The binder, an antibody Fv, covered a largely helical surface on a STAS domain-containing protein from Vibrio. Leucines and alanines made much of this surface nonpolar, with polar and acidic side chains among them and stretches of loop alongside the helices.

Target sequence: MDCLLPESLDISTVLDTTTQYQHWLTQASTLHINASEVVRVDAAGIQALTALFLTAKRNQIEVQLINPTNLLLEGISTLGLKEQFEKSNSVGE

Starting design: VH: EVQLVQSGAEVKKPGESLKISCKGSGYNFELYIIGWVRQMPGKGLEWMGIIVPLVGIARYSPSFQGQVTISADKSITTAYLQWSSLKASDTAMYYCARINVGSYGSFDLLWGQGTLVTVSS VL: DIVMTQTPLSSPVTLGQPASISCRSSQSLLDSNGNNLLSWLQQRPGQPPRLLIYEASKRASGVPDRFSGSGAGTDFTLKISRVEAEDVGVYYCMQHLQEPFTFGGGTKVEIK

Computed backbone of the complex, before any changes:
Amino acid sequence: MDCLLPESLDISTVLDTTTQYQHWLTQASTLHINASEVVRVDAAGIQALTALFLTAKRNQIEVQLINPTNLLLEGISTLGLKEQFEKSNSVGE
Amino acid sequence: EVQLVQSGAEVKKPGESLKISCKGSGYNFELYIIGWVRQMPGKGLEWMGIIVPLVGIARYSPSFQGQVTISADKSITTAYLQWSSLKASDTAMYYCARINVGSYGSFDLLWGQGTLVTVSS
Amino acid sequence: DIVMTQTPLSSPVTLGQPASISCRSSQSLLDSNGNNLLSWLQQRPGQPPRLLIYEASKRASGVPDRFSGSGAGTDFTLKISRVEAEDVGVYYCMQHLQEPFTFGGGTKVEIK
């Protein structure tokens, strides 16, 4: 399932994006989270996106970050959250 | 108003455990990062690590990894710094700080009042 | 880790005269938007730190205009145009480009 992130992942959008994330988690067993349009982030937006990835992994939903902007990658790195967005290897990789 | 209120000063002996708190009020607690900073007597500031309250993930500076536990309880809007076994070298002032960092110039850093921890035999 | 180096360690200043504090980082603090993720903090005696300057040059709310920041990349300067008695304290630069965030060693400003 292809899921497009909005341009802003910040405190002004976080309630709407959290609602959208909850919906996506009910829709498919594989989510391709397209971040190609993300040009504005803050810690609130990055936390919510991290929560999406953790919840997907906990519920055995395959999740992948697609075409992230450098800005989004920098924000994730600033908070030390890169591991949460890496494709995890299952046992027996 | 927006504020961080830390727990009171502590006097401890080596080997004792300790958990100090930082309560945030006046804002949506889970939307902001809480950091912890150590200041040893007469010394500068040292970044210890952060808690990401929405997801419960802590990150540590290398010198503090394995030395302390950083956590939060969203239901009471409180972050914690915790030692399982205090050392005399843990004697310091400890600050919590609320951090908002954004890609378009949004940066804010709100400090708690500090908690003095004294560890002596 | 990004190493932050401050000079001088101590800056005794005559009241009403300027002070200048230097900070150098071990790598560029520019993000992909061209913002310098460098902040200046003030710690008055017996108080917690407070934010003075963010993004190298932007004053935080309530900070007097006698405080100014400049620089880019790896070299940054904090200036106090006319030092007042309330400006006594220790000043720190801080990077928030990447975790772990790191501080400079501090510069003590005092009235001589």

Binder residues are labeled VH or VL, and numbering runs sequentially along each chain instead of following an antibody scheme. All structures and effects on binding were computed, and none was tested by experiment. Each mutant was made from the working design, the best one up to that point, and compared with it.

## Mutant 1: VH I33L

VH I33L ranked far lower than the starting design. In CDR-H1, the isoleucine had rested against target A43, Q47 and L79. Leucine kept A43 and L79 but lost Q47, and VH I50 also came away from target L79. Since the two side chains have the same size and similar chemistry, the position of the branch probably mattered here.

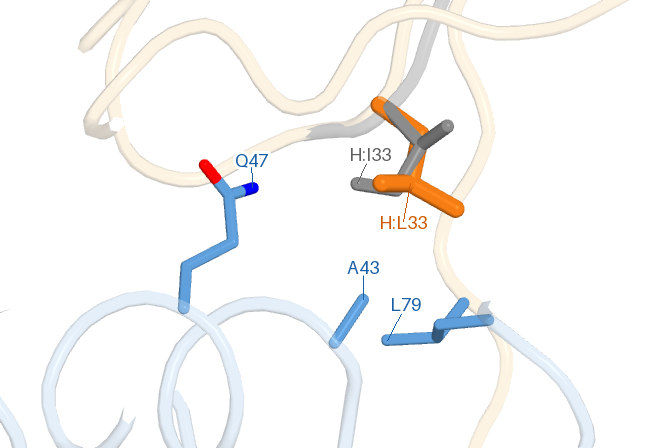
VH I33L, with the old side chain in gray, the new one in orange, and target A43, Q47 and L79 in blue. These views use one predicted model apiece and draw its polar contacts as dashes; the text follows the consensus of the predictions, so the two can differ.

## Mutant 2: VL S32N

The CDR-L1 replacement VL S32N was predicted to destabilize the complex greatly. Serine had hydrogen-bonded to target E74 through its backbone and its hydroxyl, whereas asparagine merely lay against it. VL E99 also lost its backbone bond with target T78, and VH I33 its contact with target A43. A short hydroxyl side chain seemed better placed to meet the glutamate than a longer amide.

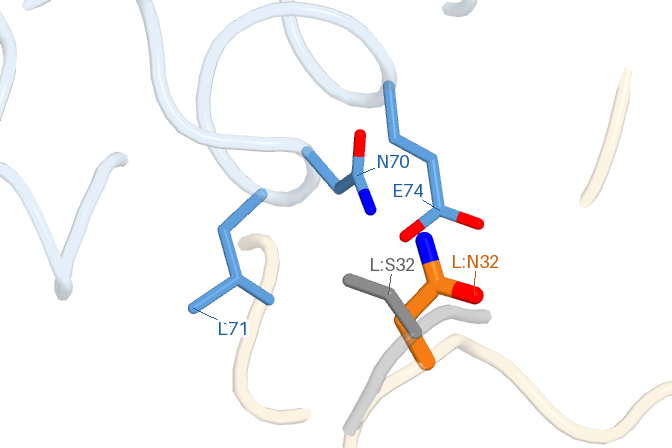
VL S32N beside target N70, L71 and E74.

## Mutant 3: VH Y32M/P53D

VH Y32M/P53D ranked much lower. In CDR-H1, the tyrosine's contact with target I11 gave way to a hydrogen bond from the methionine backbone to target Q47. VH position 53, in CDR-H2, only grazed Q47 as either proline or aspartate. Nearby, VH E30 lost its backbone bond to target Q47 and VH L31 left target I11. Uncovering that isoleucine or removing proline's restraint on the loop could have been costly, but the effects were not separated.

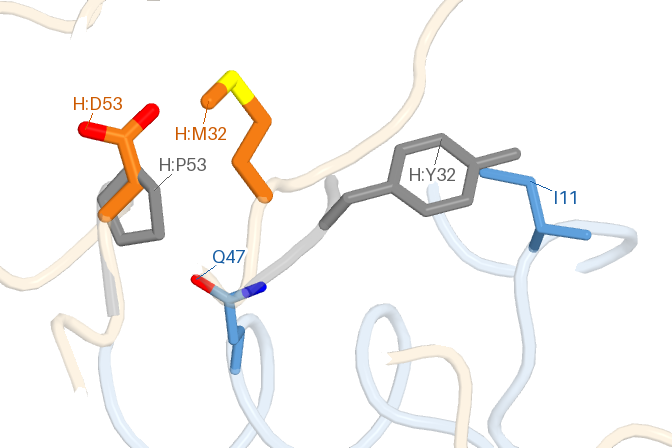
VH Y32M/P53D with target I11 and Q47.

## Mutant 4: VH V55L

A large destabilization was predicted for VH V55L. This CDR-H2 valine had sat against T50, A51 and L54 on a target helix. The leucine mutant could not be placed reliably on the target, so its contacts were unknown. One plausible reading was that the loop approached the helix too closely to accommodate a longer side chain.

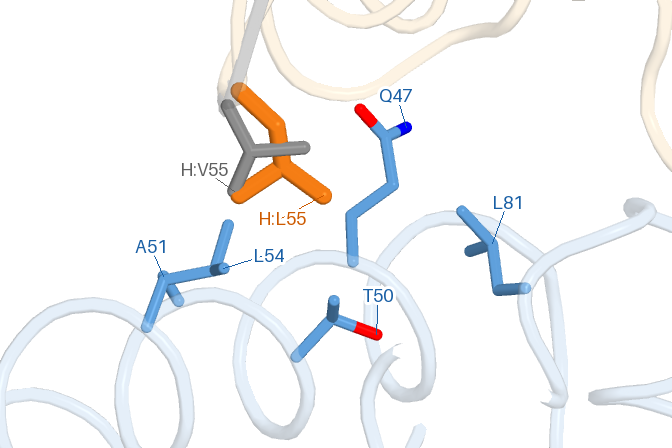
VH V55L near target Q47, T50, A51, L54 and L81.

## Mutant 5: VH I50N/VL D31G

Together, VH I50N/VL D31G ranked far below the working design. The CDR-H2 isoleucine had packed against target L79, which asparagine hardly reached. In CDR-L1, glycine removed a negative charge close to target E74. VL S32 gained a contact with target N70, but VH L31, Y32 and I33 lost theirs with target V14, I11 and Q47, respectively. Lost packing may have outweighed any relief of charge repulsion, although neither replacement was tried alone.

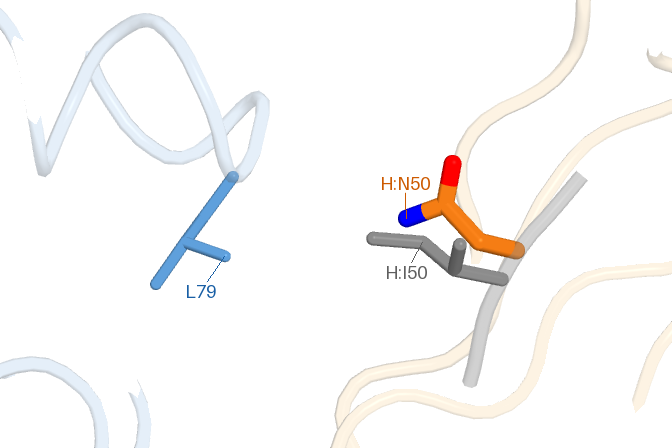
VH I50N next to target L79.

## Mutant 6: VH V101H

VH V101H, in CDR-H3, was predicted to destabilize the complex severely. Valine had made a backbone-to-backbone hydrogen bond with target A43, and with histidine no dependable binding arrangement emerged. Such a bond does not require a particular side chain, so the known contacts left the result unexplained.

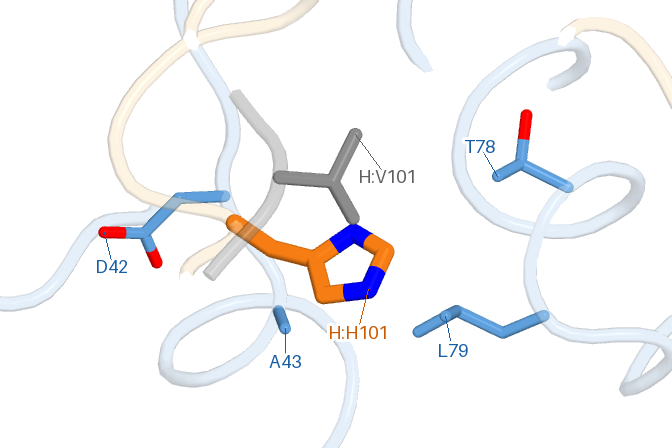
VH V101H laid onto the earlier design's pose, with target D42, A43, T78 and L79.

## Mutant 7: VL N33Q/E99L

VL N33Q/E99L ranked higher and became the working design. In CDR-L1, glutamine kept the contact that asparagine had made with target L71. In CDR-L3, glutamate had touched target G80 and shared a backbone hydrogen bond with T78, while leucine packed against T78 and L79 instead. The backbone bond from VL L97 to target T78 also disappeared. Added nonpolar contact may have more than repaid the lost bonds, but the gain could be credited only to the pair.

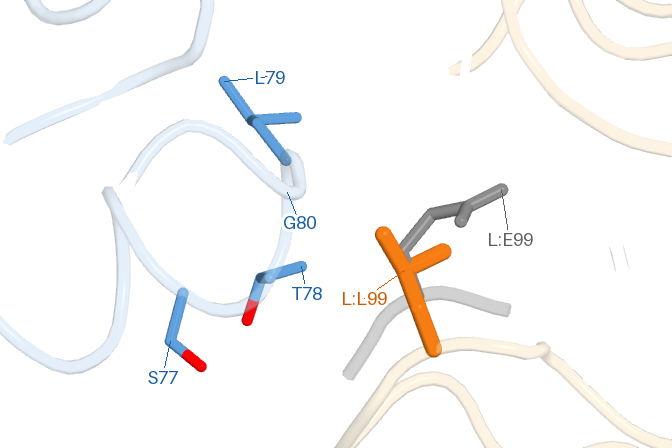
VL E99L alongside target S77, T78, L79 and G80.

## Mutant 8: VH V55R

With VH V55R, the design ranked far lower. Valine had fitted against target T50, A51 and L54, and the arginine mutant had no trustworthy modeled position. A long, charged side chain is a poor match for a mostly nonpolar patch. Because uncharged leucine had also fared badly here, however, size or shape was the likelier common cause.

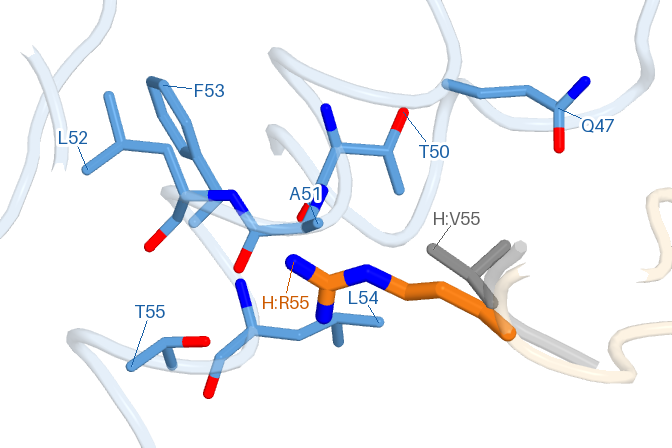
VH V55R superimposed on the earlier design's pose, near target Q47, T50, A51 and L54.

## Mutant 9: VH L31Y

VH L31Y was predicted to stabilize the complex and was carried forward. Tyrosine preserved the CDR-H1 leucine's contacts with target I11, V14 and A44 and added a backbone-to-backbone hydrogen bond with A44. The backbone of neighboring VH Y32 also gained a bond to target Q47. The broad ring may have settled on this nonpolar patch in a way that aligned the loop's main chain better with the target.

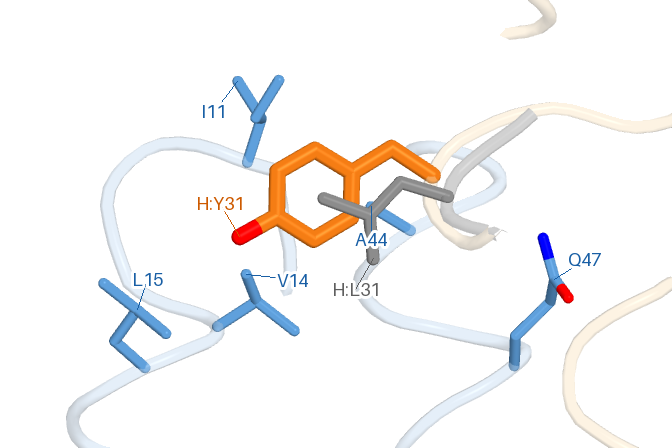
VH L31Y among target I11, V14, L15, A44 and Q47.

## Mutant 10: VH I50Y/I57K

The CDR-H2 pair VH I50Y/I57K ranked much lower. Tyrosine retained the packing against target L79 and added a hydrogen bond to its backbone. Lysine exchanged isoleucine's contacts with target L81 and Q84 for a bond to the G80 backbone and a salt bridge with E83. VH N100 newly engaged target D42 and A43, but the backbones of VH E30, Y32 and L54 all lost their bonds to target Q47. The new polar contacts apparently did not compensate, though neither replacement could be singled out.

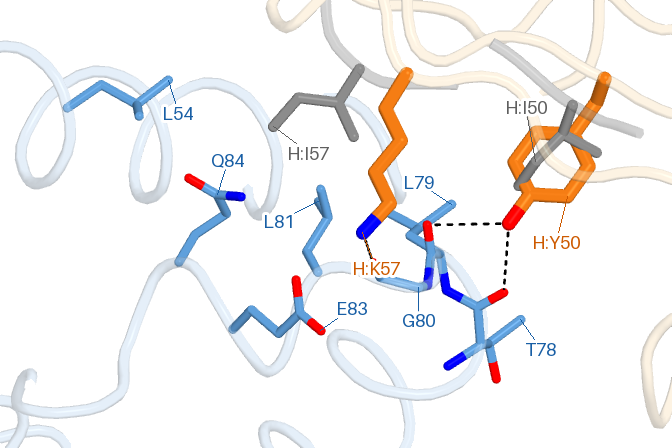
VH I50Y/I57K with target L79, G80, L81, E83 and Q84.

## Mutant 11: VH S103G

VH S103G ranked lower than the working design. This CDR-H3 serine had hydrogen-bonded to the backbone of target V41 through its own backbone and its hydroxyl, while touching target L71. Glycine only brushed V41 and D42, and VH Y32 lost its bond to target Q47. Removing the hydroxyl and making the loop more flexible probably loosened this attachment.

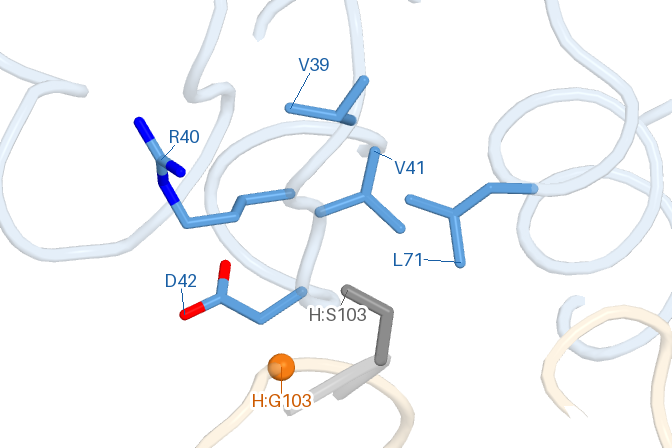
VH S103G near target V39, R40, V41, D42 and L71.

## Mutant 12: VH I33N/Y104K

For VH I33N/Y104K, the prediction was a greatly destabilized complex. In the working design, VH I33 lay against target L79 and VH Y104, in CDR-H3, against target R40. The mutant's placement was too uncertain to assign new contacts. Asparagine would put a polar group beside a leucine, and lysine a positive charge near an arginine, so either or both could have been responsible.

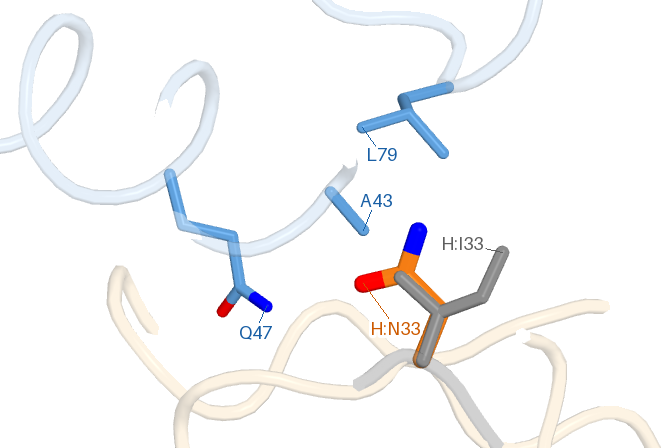
VH I33N overlaid on the earlier design's pose, with target A43, Q47 and L79.

## Mutant 13: VH L54F

VH L54F was predicted to destabilize the complex. The CDR-H2 leucine had packed against target Q47 and hydrogen-bonded to it through the backbone. Phenylalanine did the same and also reached target A48 and A51. The contacts therefore did not explain the decline, and touching more of the helix was no guarantee of a better fit.

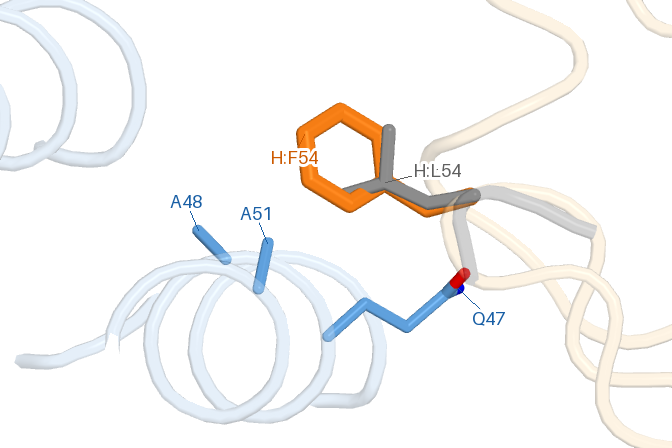
VH L54F beside target Q47, A48 and A51.

## Mutant 14: VH V101Y/VL D31E

VH V101Y/VL D31E ranked about level with the working design and was not kept. Tyrosine maintained valine's backbone bond with target A43 and added packing against target D42, G75, T78 and L79. In VL, glutamate left a negative charge near target E74, as aspartate had. The replacements may each have been neutral or may have offset one another. Either way, the room found for tyrosine suggested that bulk alone had not been the problem with VH V101H.

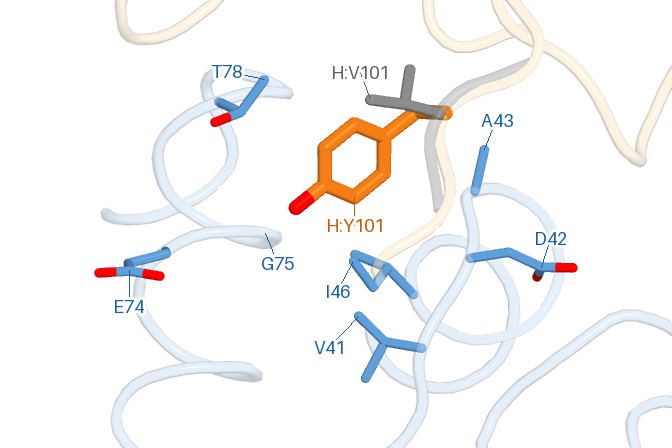
VH V101Y with target D42, A43, G75 and T78.

## Mutant 15: VH I57H

VH I57H fell far lower in rank. Isoleucine's packing against target L81 and Q84 was replaced by a hydrogen bond to the G80 backbone. VH Y31 gained a backbone bond to target Q47 and VH N100 engaged target D42, but VH E30 and Y32 lost their bonds to Q47, and VH V55 left target A51. Lysine at VH position 57 had given up the same packing, which suggested that this site favored a nonpolar side chain.

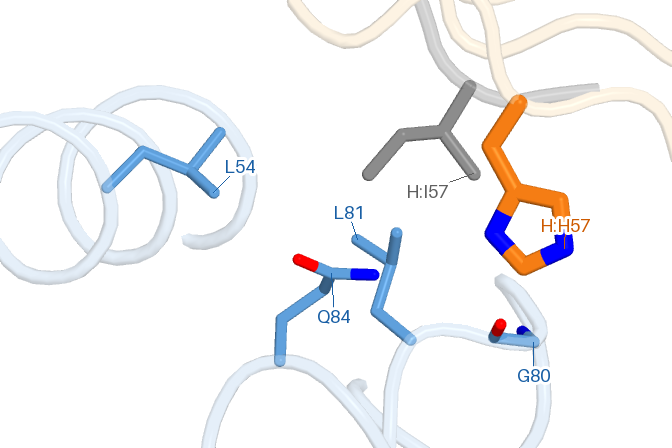
VH I57H near target L54, G80, L81 and Q84.

## Mutant 16: VH S103M

VH S103M was predicted to be strongly destabilizing. Methionine kept the backbone-to-backbone bond with target V41 and packed against that residue, but it lacked serine's hydroxyl bond and the contact with target L71. VH Y32 again lost its bond to target Q47. With glycine and methionine both ranking below serine, a small side chain able to donate a hydrogen bond seemed the best match for the exposed target backbone.

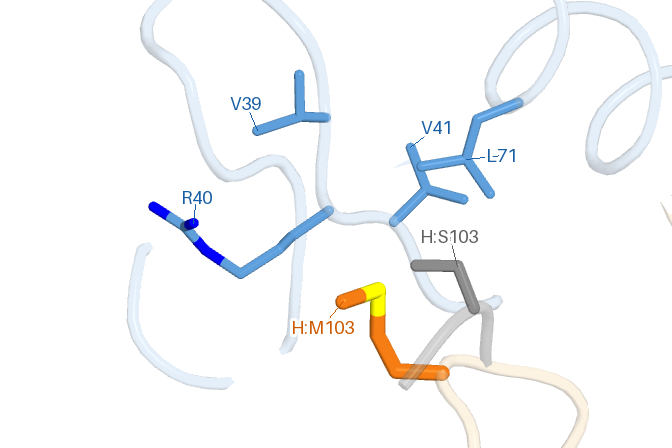
VH S103M alongside target V39, R40, V41 and L71.

## Mutant 17: VH Y31I

The replacement VH Y31I ranked much lower. Isoleucine still touched target I11 and A44, but lost tyrosine's contact with V14 and its backbone bond with A44. Its backbone bonded to target Q47, while that of VH Y32 ceased to, and VH Y104 gained a hydrogen bond to target D10. Neither leucine nor isoleucine had formed the A44 bond, supporting the idea that tyrosine's shape, beyond simple hydrophobicity, helped seat CDR-H1.

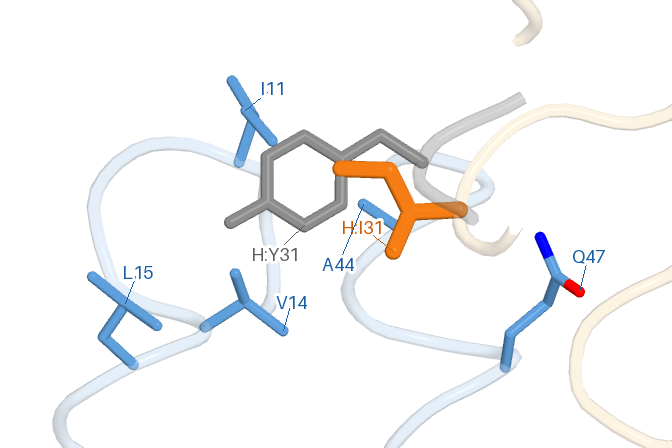
VH Y31I among target I11, V14, L15, A44 and Q47.

## Mutant 18: VH N100Y

VH N100Y ranked higher and was kept. In the working design, this CDR-H3 asparagine had made no consistent contact with the target. Tyrosine packed against target I11 and D42 and hydrogen-bonded to D42. VH Y104 also gained a bond to the backbone of target V39 and a contact with target L71. A long aromatic side chain with a polar tip probably suited a spot where nonpolar and acidic residues lay together.

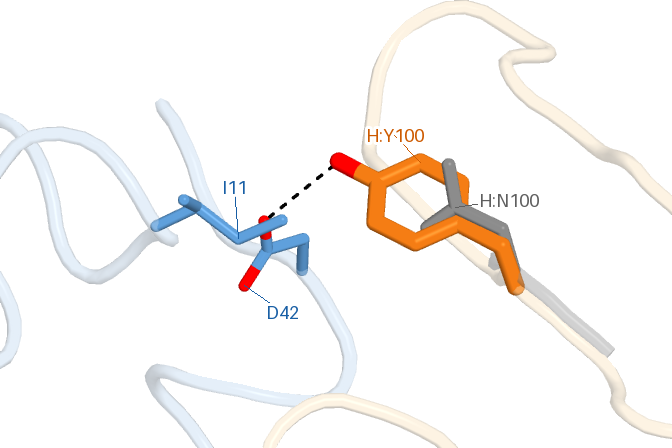
VH N100Y with target I11 and D42.

## The final design and the target's preferences

Mutant 18 was the best design overall. It carried VH L31Y/N100Y and VL N33Q/E99L, ranked far higher than the starting design, and had a confidently predicted interface.

Final design: VH: EVQLVQSGAEVKKPGESLKISCKGSGYNFEYYIIGWVRQMPGKGLEWMGIIVPLVGIARYSPSFQGQVTISADKSITTAYLQWSSLKASDTAMYYCARIYVGSYGSFDLLWGQGTLVTVSS VL: DIVMTQTPLSSPVTLGQPASISCRSSQSLLDSQGNNLLSWLQQRPGQPPRLLIYEASKRASGVPDRFSGSGAGTDFTLKISRVEAEDVGVYYCMQHLQLPFTFGGGTKVEIK

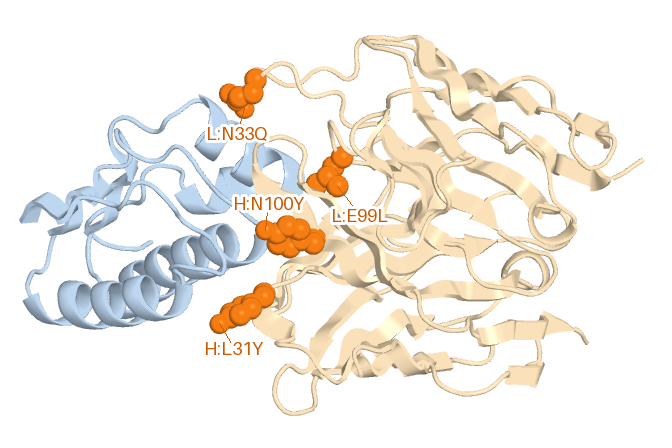
The whole final complex, with the target in pale blue, the binder in pale orange, and side chains that differ from the start as orange spheres.

The predictions favored an interface carried mainly by VH, with closely fitted aliphatic side chains on the target helices. VH I33 and I50 covered target L79, VH V55 met target T50, A51 and L54, and VH I57 lay against target L81 and Q84. Target Q47 was held by packing from VH V52 and L54 and by backbone hydrogen bonds from CDR-H1 and CDR-H2. Tyrosine was preferred at VH position 31, over target I11, V14 and A44, and at VH position 100, against target I11 and D42. At VH position 103, the preference was for serine's small hydroxyl facing the backbone of target V41.

In VL, the models favored serine at position 32 for hydrogen bonding to target E74. VL Q33 against target L71 and VL L99 against target T78 and L79 were supported as a pair.

The predictions argued against enlarging VH V55 or L54, moving the branch of VH I33, placing histidine at VH position 101, or giving up the hydroxyl of VH S103 or VL S32. Mutants that made VH I33, I50 or I57 more polar all ranked far lower, though only at position 57 was such a replacement isolated. New hydrogen bonds and salt bridges were not favored when they came at the cost of this nonpolar packing.